Target, a bacterial 2Fe-2S ferredoxin: MVGARRMTGRGAAAGALRRAGRMSQYERHVFVCDGKRCGRDGSEDVRDALKECVSRAGLKKRVRINRAGCLGQCGHGPMVVVYPEGVWYAGVDAAGGRRIGEEHLIGGRVVSALRYVAPPGDNKR

Starting binder, a nanobody (VHH): QVQLQESGGGLVQAGGSLRLSCAVSGITVSTSDMYWYRQAPGKQRELVAIIYDKGIIVYADSAKGRFTISRDNTKNTVYLQMDNLKPEDTAVYYCNAYYKKRYYWGQGTQVTVSS

A model of the two together, with the target as the first chain:
Amino acid sequence: MVGARRMTGRGAAAGALRRAGRMSQYERHVFVCDGKRCGRDGSEDVRDALKECVSRAGLKKRVRINRAGCLGQCGHGPMVVVYPEGVWYAGVDAAGGRRIGEEHLIGGRVVSALRYVAPPGDNKR
Amino acid sequence: QVQLQESGGGLVQAGGSLRLSCAVSGITVSTSDMYWYRQAPGKQRELVAIIYDKGIIVYADSAKGRFTISRDNTKNTVYLQMDNLKPEDTAVYYCNAYYKKRYYWGQGTQVTVSS
């Protein structure tokens, strides 16, 4: 049983919240870039879609949607990052925000089509 | 005019099964994202299952392994098969659709699971 057993919350990092007690005030933190370029590219709509999804799904006490300033990846925005998994998403519009909320935050599956992979550190264009 | 009508709720013993139906008019289920939510007394509404227009299915943890969402495109109807029901599944179950950037809700159907 490969991916599903690891992705269903049994992984070491993601599973840190299961039995050992809480490592933070929320099960997940979602950071939405709100720097000038991300804002111009519609990051507020992305944040609103994520918040609406969390609210509709009854997750407000478990999942926190936060604004974050520049995430060092200018030109790839809007950016969304999900912790504790450490998954970065790029080019996210409102529909993408909804998919991330539903598939990742609720369903536990990374939205592969939006996943951002870049060298460590700053990645600007 | 978009309308969603749930049916199939009722009283069932723990361990039993129910199938909920959501009859939809005004939009096509096969080209819409369709949802089941539930709300127990005094609790926030929570997601149960999703079936996307492309057929991808998502379950909340509380539903995995026990509930199955499906649709019949010829009847324009979405189903929720609920097996191995537990008292904590007692709630009003709502059908919901996302279409043209708007959400549409049914009026709900009561499911009561007795121990």

The site comprised the target's helical residues Arg56, Ala57, Arg98, Glu102, Glu103, Ile106 and Gly107, with Leu59, Arg62 and Arg109 in loops. Numbering runs sequentially along each chain and follows no antibody scheme. All structures and changes in binding here were computed, not measured. Each design was built on the best one so far, its parent, and compared with it.

With alanine in place of the binder's Ser32, in CDR1, predicted binding was essentially unchanged. Neither side chain made steady contact with the target, so the hydroxyl apparently had little to contribute. The serine stayed.

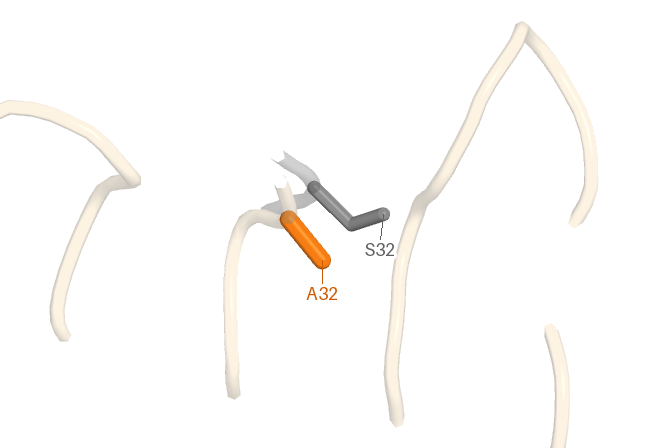
Alanine in place of Ser32, with no target residue near enough to draw; close-ups show the old side chain in gray, the new in orange and target residues in blue. These views use one predicted model apiece and draw its polar contacts as dashes; the discussion ignores those that don't recur across predictions.

Arginine in place of Tyr52, in CDR2, was predicted to strengthen binding greatly. The tyrosine had hydrogen-bonded to the target's Glu102 and rested against Glu102 and Glu103. Arginine formed salt bridges with those glutamates, and a positive charge facing this acidic patch probably outweighed its closeness to the target's Arg98. Elsewhere, the binder's Ile56 settled against Glu103, its Asp33 came near the like-charged Glu102, and its Tyr103 lost contact with the target's Arg56. This design became the parent.

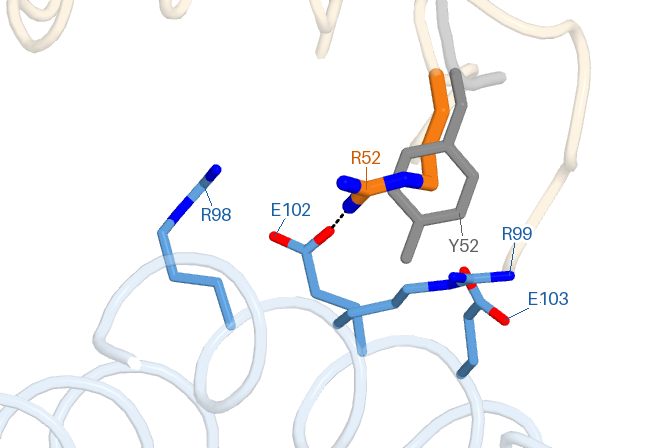
Arginine in place of Tyr52, with the target's Arg98, Arg99, Glu102 and Glu103.

Glutamate in place of the binder's Tyr98, in CDR3, was computed to be unfavorable. The tyrosine had lain against the target's Arg98, and glutamate made a salt bridge with it instead. An aromatic ring offers arginine a broad surface, which may have been worth more than an ion pair competing with water. The tyrosine was kept.

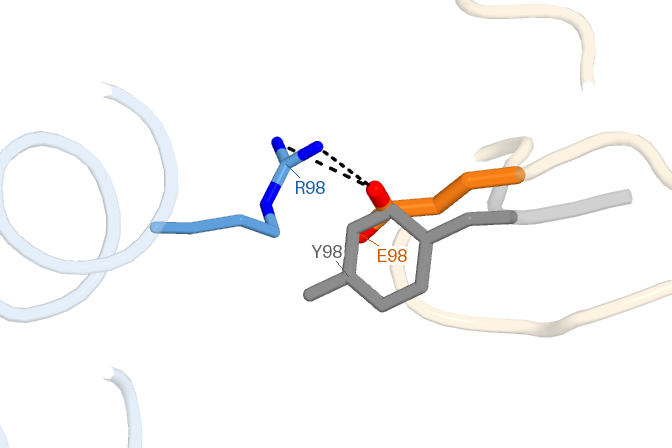
Glutamate in place of the binder's Tyr98, with the target's Arg98.

Putting arginine in place of the binder's Tyr103, also in CDR3, sharply reduced predicted binding. In the parent, this tyrosine hydrogen-bonded to the target's Glu52, but the variant had no reliable bound pose. The target's Arg56 and Arg98 were also nearby and may have repelled the added charge. The substitution was dropped.

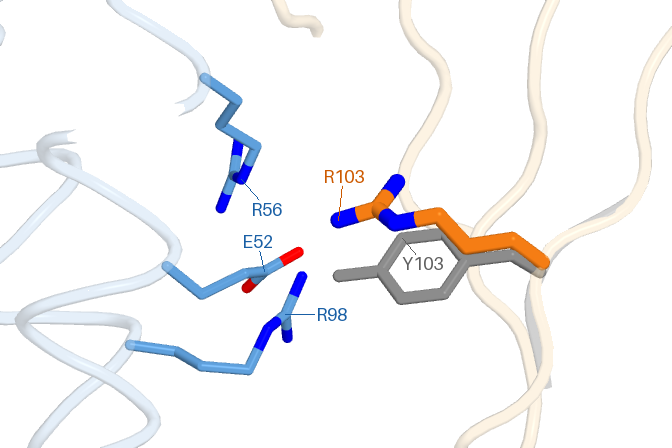
Arginine in place of Tyr103, overlaid on the parent's pose, with the target's Glu52, Arg56 and Arg98.

Serine in place of the same Tyr103 improved predicted binding. It gave up the hydrogen bond to the target's Glu52 and made no lasting contact of its own. The binder's Arg52 was no longer close to the target's Arg98, while the binder's Asp33 lost its salt bridge to that residue. A small neutral side chain may have let the interface settle with less repulsion, though the contacts did not clearly explain the gain. Ser103 was carried forward.

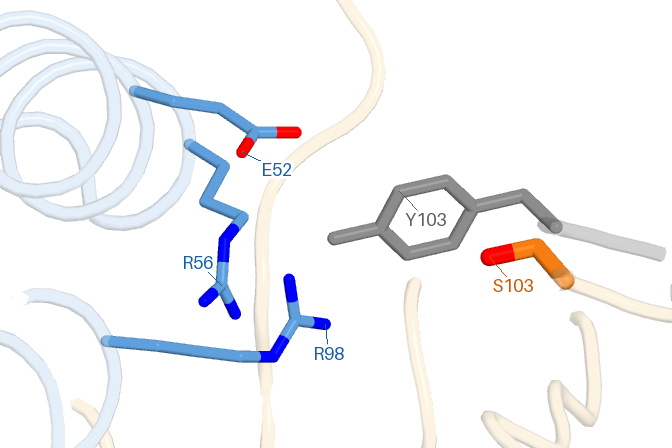
Serine in place of Tyr103, with the target's Glu52, Arg56 and Arg98.

Histidine in place of Tyr35, in CDR1, was computed to be strongly unfavorable. The tyrosine had hydrogen-bonded to the target's Arg98 and Glu102 while packing against Glu102. Histidine can also form hydrogen bonds, but it is shorter and perhaps could not reach these partners. The complex could not be modelled with confidence, and Tyr35 stayed.

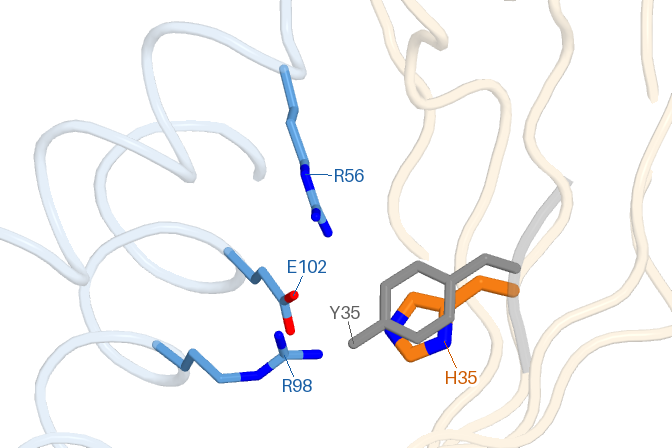
Histidine in place of Tyr35, with the target's Arg56, Arg98 and Glu102.

Glutamate in place of the binder's Tyr98, now on the parent carrying Ser103, was predicted to weaken binding greatly. This time the ring's contact with the target's Arg98 was lost without even a salt bridge in return, which may explain the larger penalty. The parent stood.

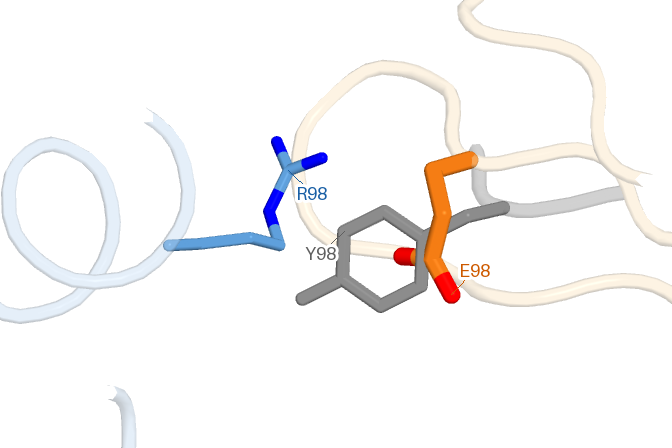
Glutamate in place of Tyr98 in the Ser103 design, with the target's Arg98.

With aspartate in place of Tyr98, predicted binding was much reduced. The shorter acid did form a salt bridge with the target's Arg98, and the binder's Ile57 gained a backbone hydrogen bond to the target's Arg109. However, the ring was gone, and the binder's framework residue Leu47 came off the target's Ala57. Charge pairing again seemed a poor trade for aromatic packing, and aspartate was discarded.

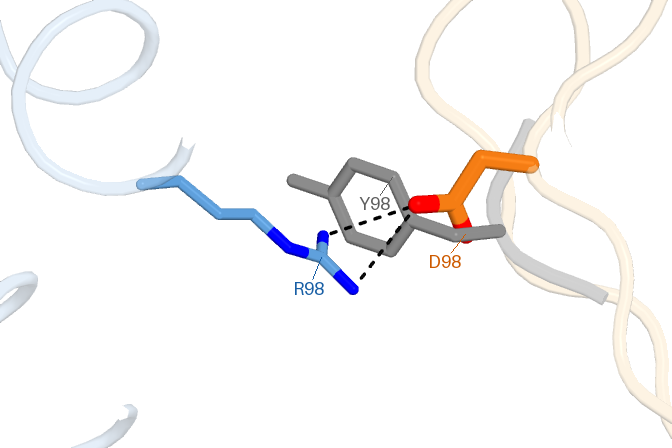
Aspartate in place of the binder's Tyr98, with the target's Arg98.

Phenylalanine in place of Tyr35 was computed to be highly unfavorable. The nanobody adopted a different pose, with the ring against the target's Arg62 instead of Arg98 and Glu102. Since only the hydroxyl had been removed, its hydrogen bonds probably helped fix the original orientation. The parent was retained.

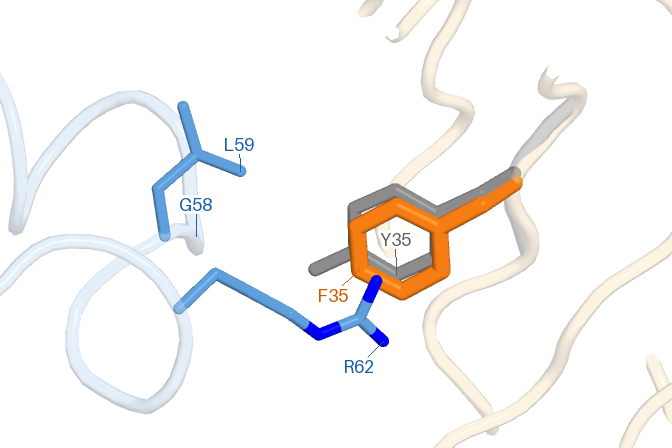
Phenylalanine in place of Tyr35, with the parent overlaid on the new pose and the target's Gly58, Leu59 and Arg62.

Threonine in place of the binder's Tyr98 was predicted to weaken binding. It made no steady target contact, presumably being too small to cover the target's Arg98. The binder's Val58 picked up packing against Glu103, while Leu47 lost contact with Ala57. A neutral replacement thus also fell short, suggesting that the ring itself mattered, and it was not adopted.

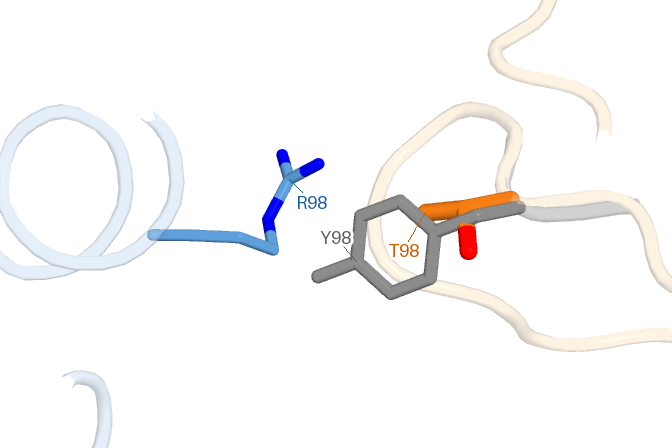
Threonine in place of the binder's Tyr98, with the target's Arg98.

Tryptophan in place of Tyr35 greatly reduced predicted binding. No dependable pose emerged. The indole is bulkier than tyrosine and lacks its hydroxyl, so, like histidine and phenylalanine, it probably could not reproduce the hydrogen bonding to the target's Arg98 and Glu102. Tyrosine remained.

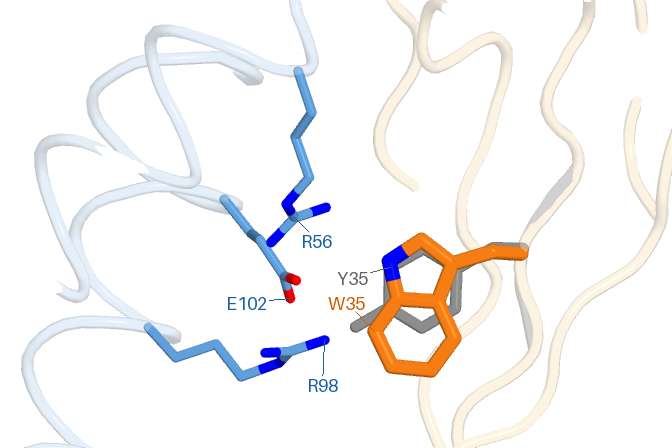
Tryptophan in place of Tyr35, overlaid on the parent's pose, with the target's Arg56, Arg98 and Glu102.

Lysine in place of the binder's Tyr98 was computed to be very unfavorable. It removed the ring that had rested on the target's Arg98 and put a like charge there, either of which could explain why the binder had no convincing placement. The substitution was set aside.

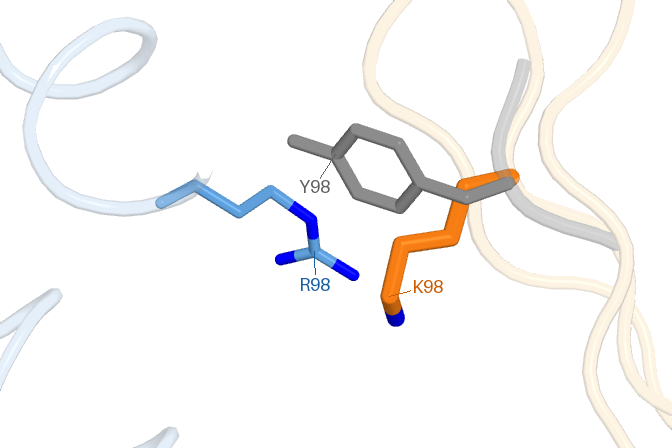
Lysine in place of Tyr98, overlaid on the parent's pose, with the target's Arg98.

Leucine in place of Tyr59, in CDR2, left predicted binding about the same. Both side chains only grazed the target's Ile106, so exchanging the ring for an aliphatic group altered little at the interface. The parent kept its tyrosine.

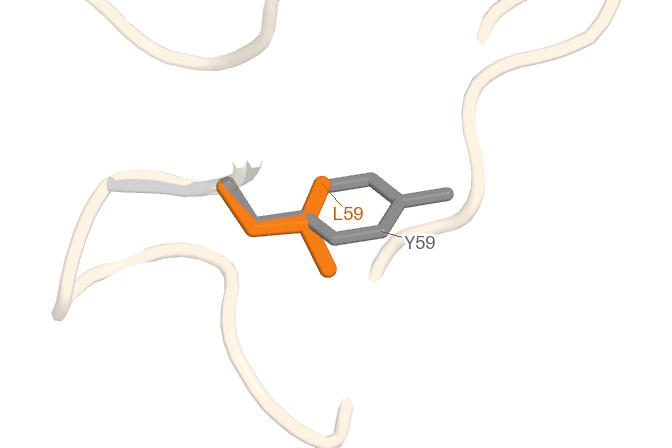
Leucine in place of Tyr59, with no target residue near enough to draw.

Phenylalanine in place of Tyr59 was likewise computed to be neutral. Its contact with the target's Ile106 was just as marginal, suggesting that this hydroxyl had no real role in recognition. It was not carried forward.

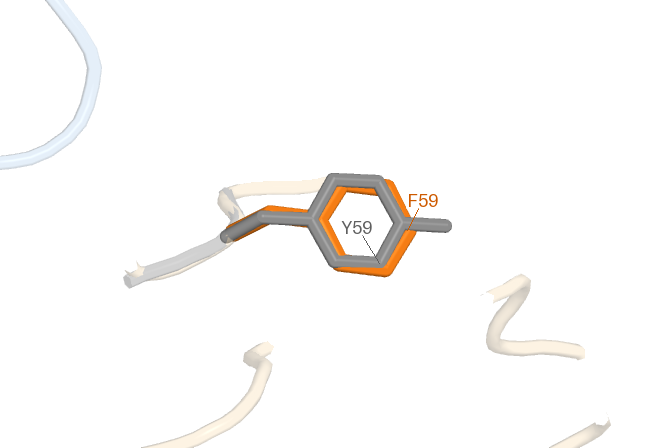
Phenylalanine in place of Tyr59, with no target residue close enough to show.

With isoleucine in place of Val58, in CDR2, predicted binding hardly changed. In the parent, valine sat against the target's Glu102 and Ile106. Isoleucine preserved that packing and also reached Glu103, so there seemed to be room for a slightly larger hydrophobic group but no reward for it. Valine stayed.

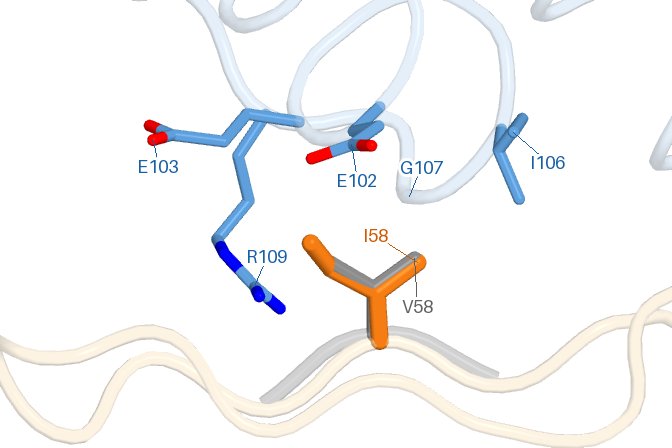
Isoleucine in place of Val58, with the target's Glu102, Glu103, Ile106, Gly107 and Arg109.

Aspartate in place of Val58 was predicted to weaken binding severely. The pose became uncertain. A carboxylate here would face the target's hydrophobic Ile106 and acidic Glu102, likely a poor match for either, and the substitution was dropped.

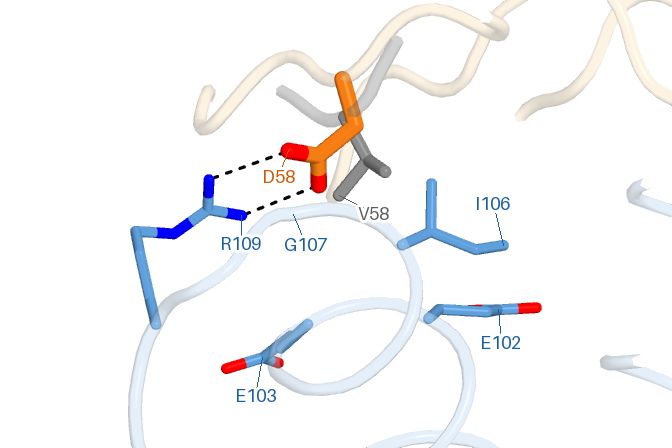
Aspartate in place of Val58, with the target's Glu102, Glu103, Ile106, Gly107 and Arg109.

Lysine in place of Val58 was also computed to be strongly unfavorable. Despite the target's nearby glutamates, no trustworthy pose was found. Taken with aspartate and isoleucine, this suggested that the spot beside Ile106 needed compact nonpolar packing and tolerated neither charge. Valine was retained.

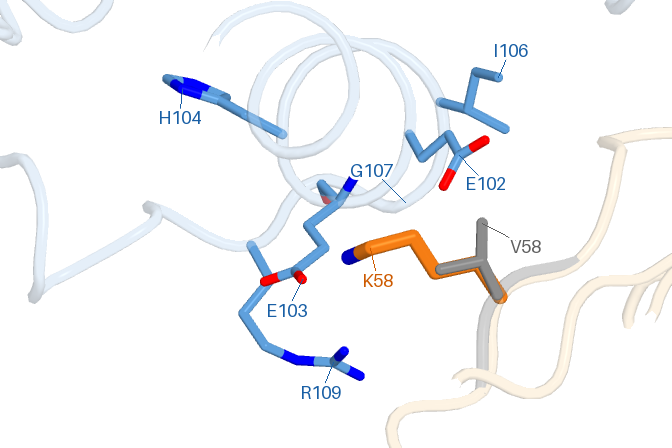
Lysine in place of Val58, overlaid on the parent's pose, with the target's Glu102, Glu103, His104, Ile106, Gly107 and Arg109.

Lysine in place of the binder's Arg52 was predicted to strengthen binding. In the parent, arginine formed salt bridges with the target's Glu102 and Glu103 and packed against Glu103, but it also lay close to the target's Arg99. Lysine kept the bridge to Glu102 and the packing, while losing the bridge to Glu103 and the approach to Arg99. Its smaller charged group may have served the acidic patch with less repulsion. This design became the parent.

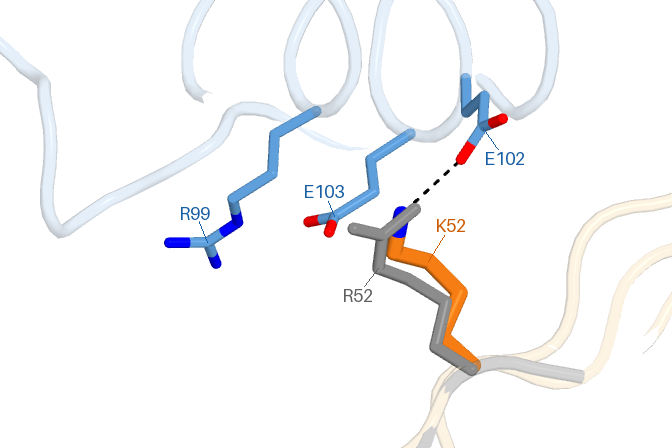
Lysine in place of Arg52, with the target's Arg99, Glu102 and Glu103.

Histidine in place of the binder's Tyr98 markedly reduced predicted binding. The complex had no well-supported pose. Although aromatic, histidine is smaller and more polar than tyrosine and probably made a poorer surface for the target's Arg98. Tyr98 was kept.

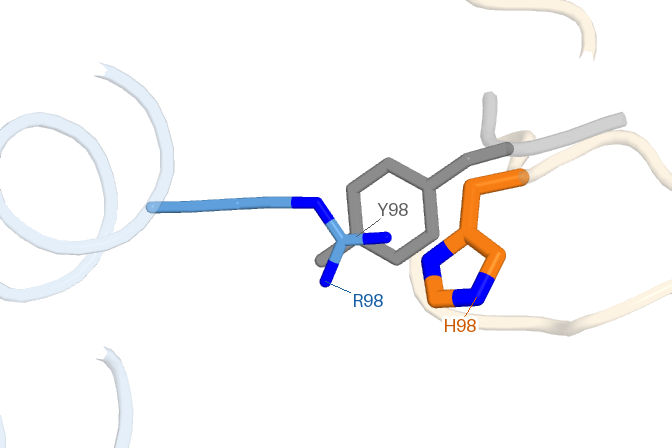
Histidine in place of Tyr98, overlaid on the parent's pose, with the target's Arg98.

The best design overall had lysine in place of Tyr52 and serine in place of Tyr103. Its predicted binding was far better than that of the starting nanobody, and its interface was modelled with confidence.

Final sequence: QVQLQESGGGLVQAGGSLRLSCAVSGITVSTSDMYWYRQAPGKQRELVAIIKDKGIIVYADSAKGRFTISRDNTKNTVYLQMDNLKPEDTAVYYCNAYYKKRSYWGQGTQVTVSS

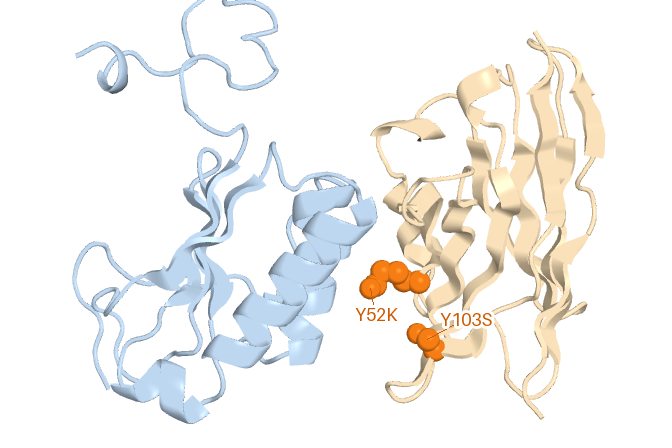
The final complex, with the target in pale blue, the binder in pale orange and the side chains that differ from the start as orange spheres.

The predictions favored a binder organized around the target's Arg98, Glu102, Glu103 and Ile106. On the binder, that meant tyrosine at 35 to hydrogen-bond with Arg98 and Glu102, tyrosine at 98 to lie against Arg98, and a positive charge at 52 facing the glutamates, with lysine preferred to arginine. Position 58 called for valine or isoleucine against Ile106, and position 103 did best with a small neutral serine, while 32 and 59 were indifferent to the changes tried. The binder's Tyr37, Leu47, Ile50, Ile56 and Asp61 also contacted the target in the final model, but were never varied.

The computed results argued against any charge at binder position 58, arginine at 103, and every replacement tried for Tyr35 or Tyr98, even those that were aromatic or gained a salt bridge.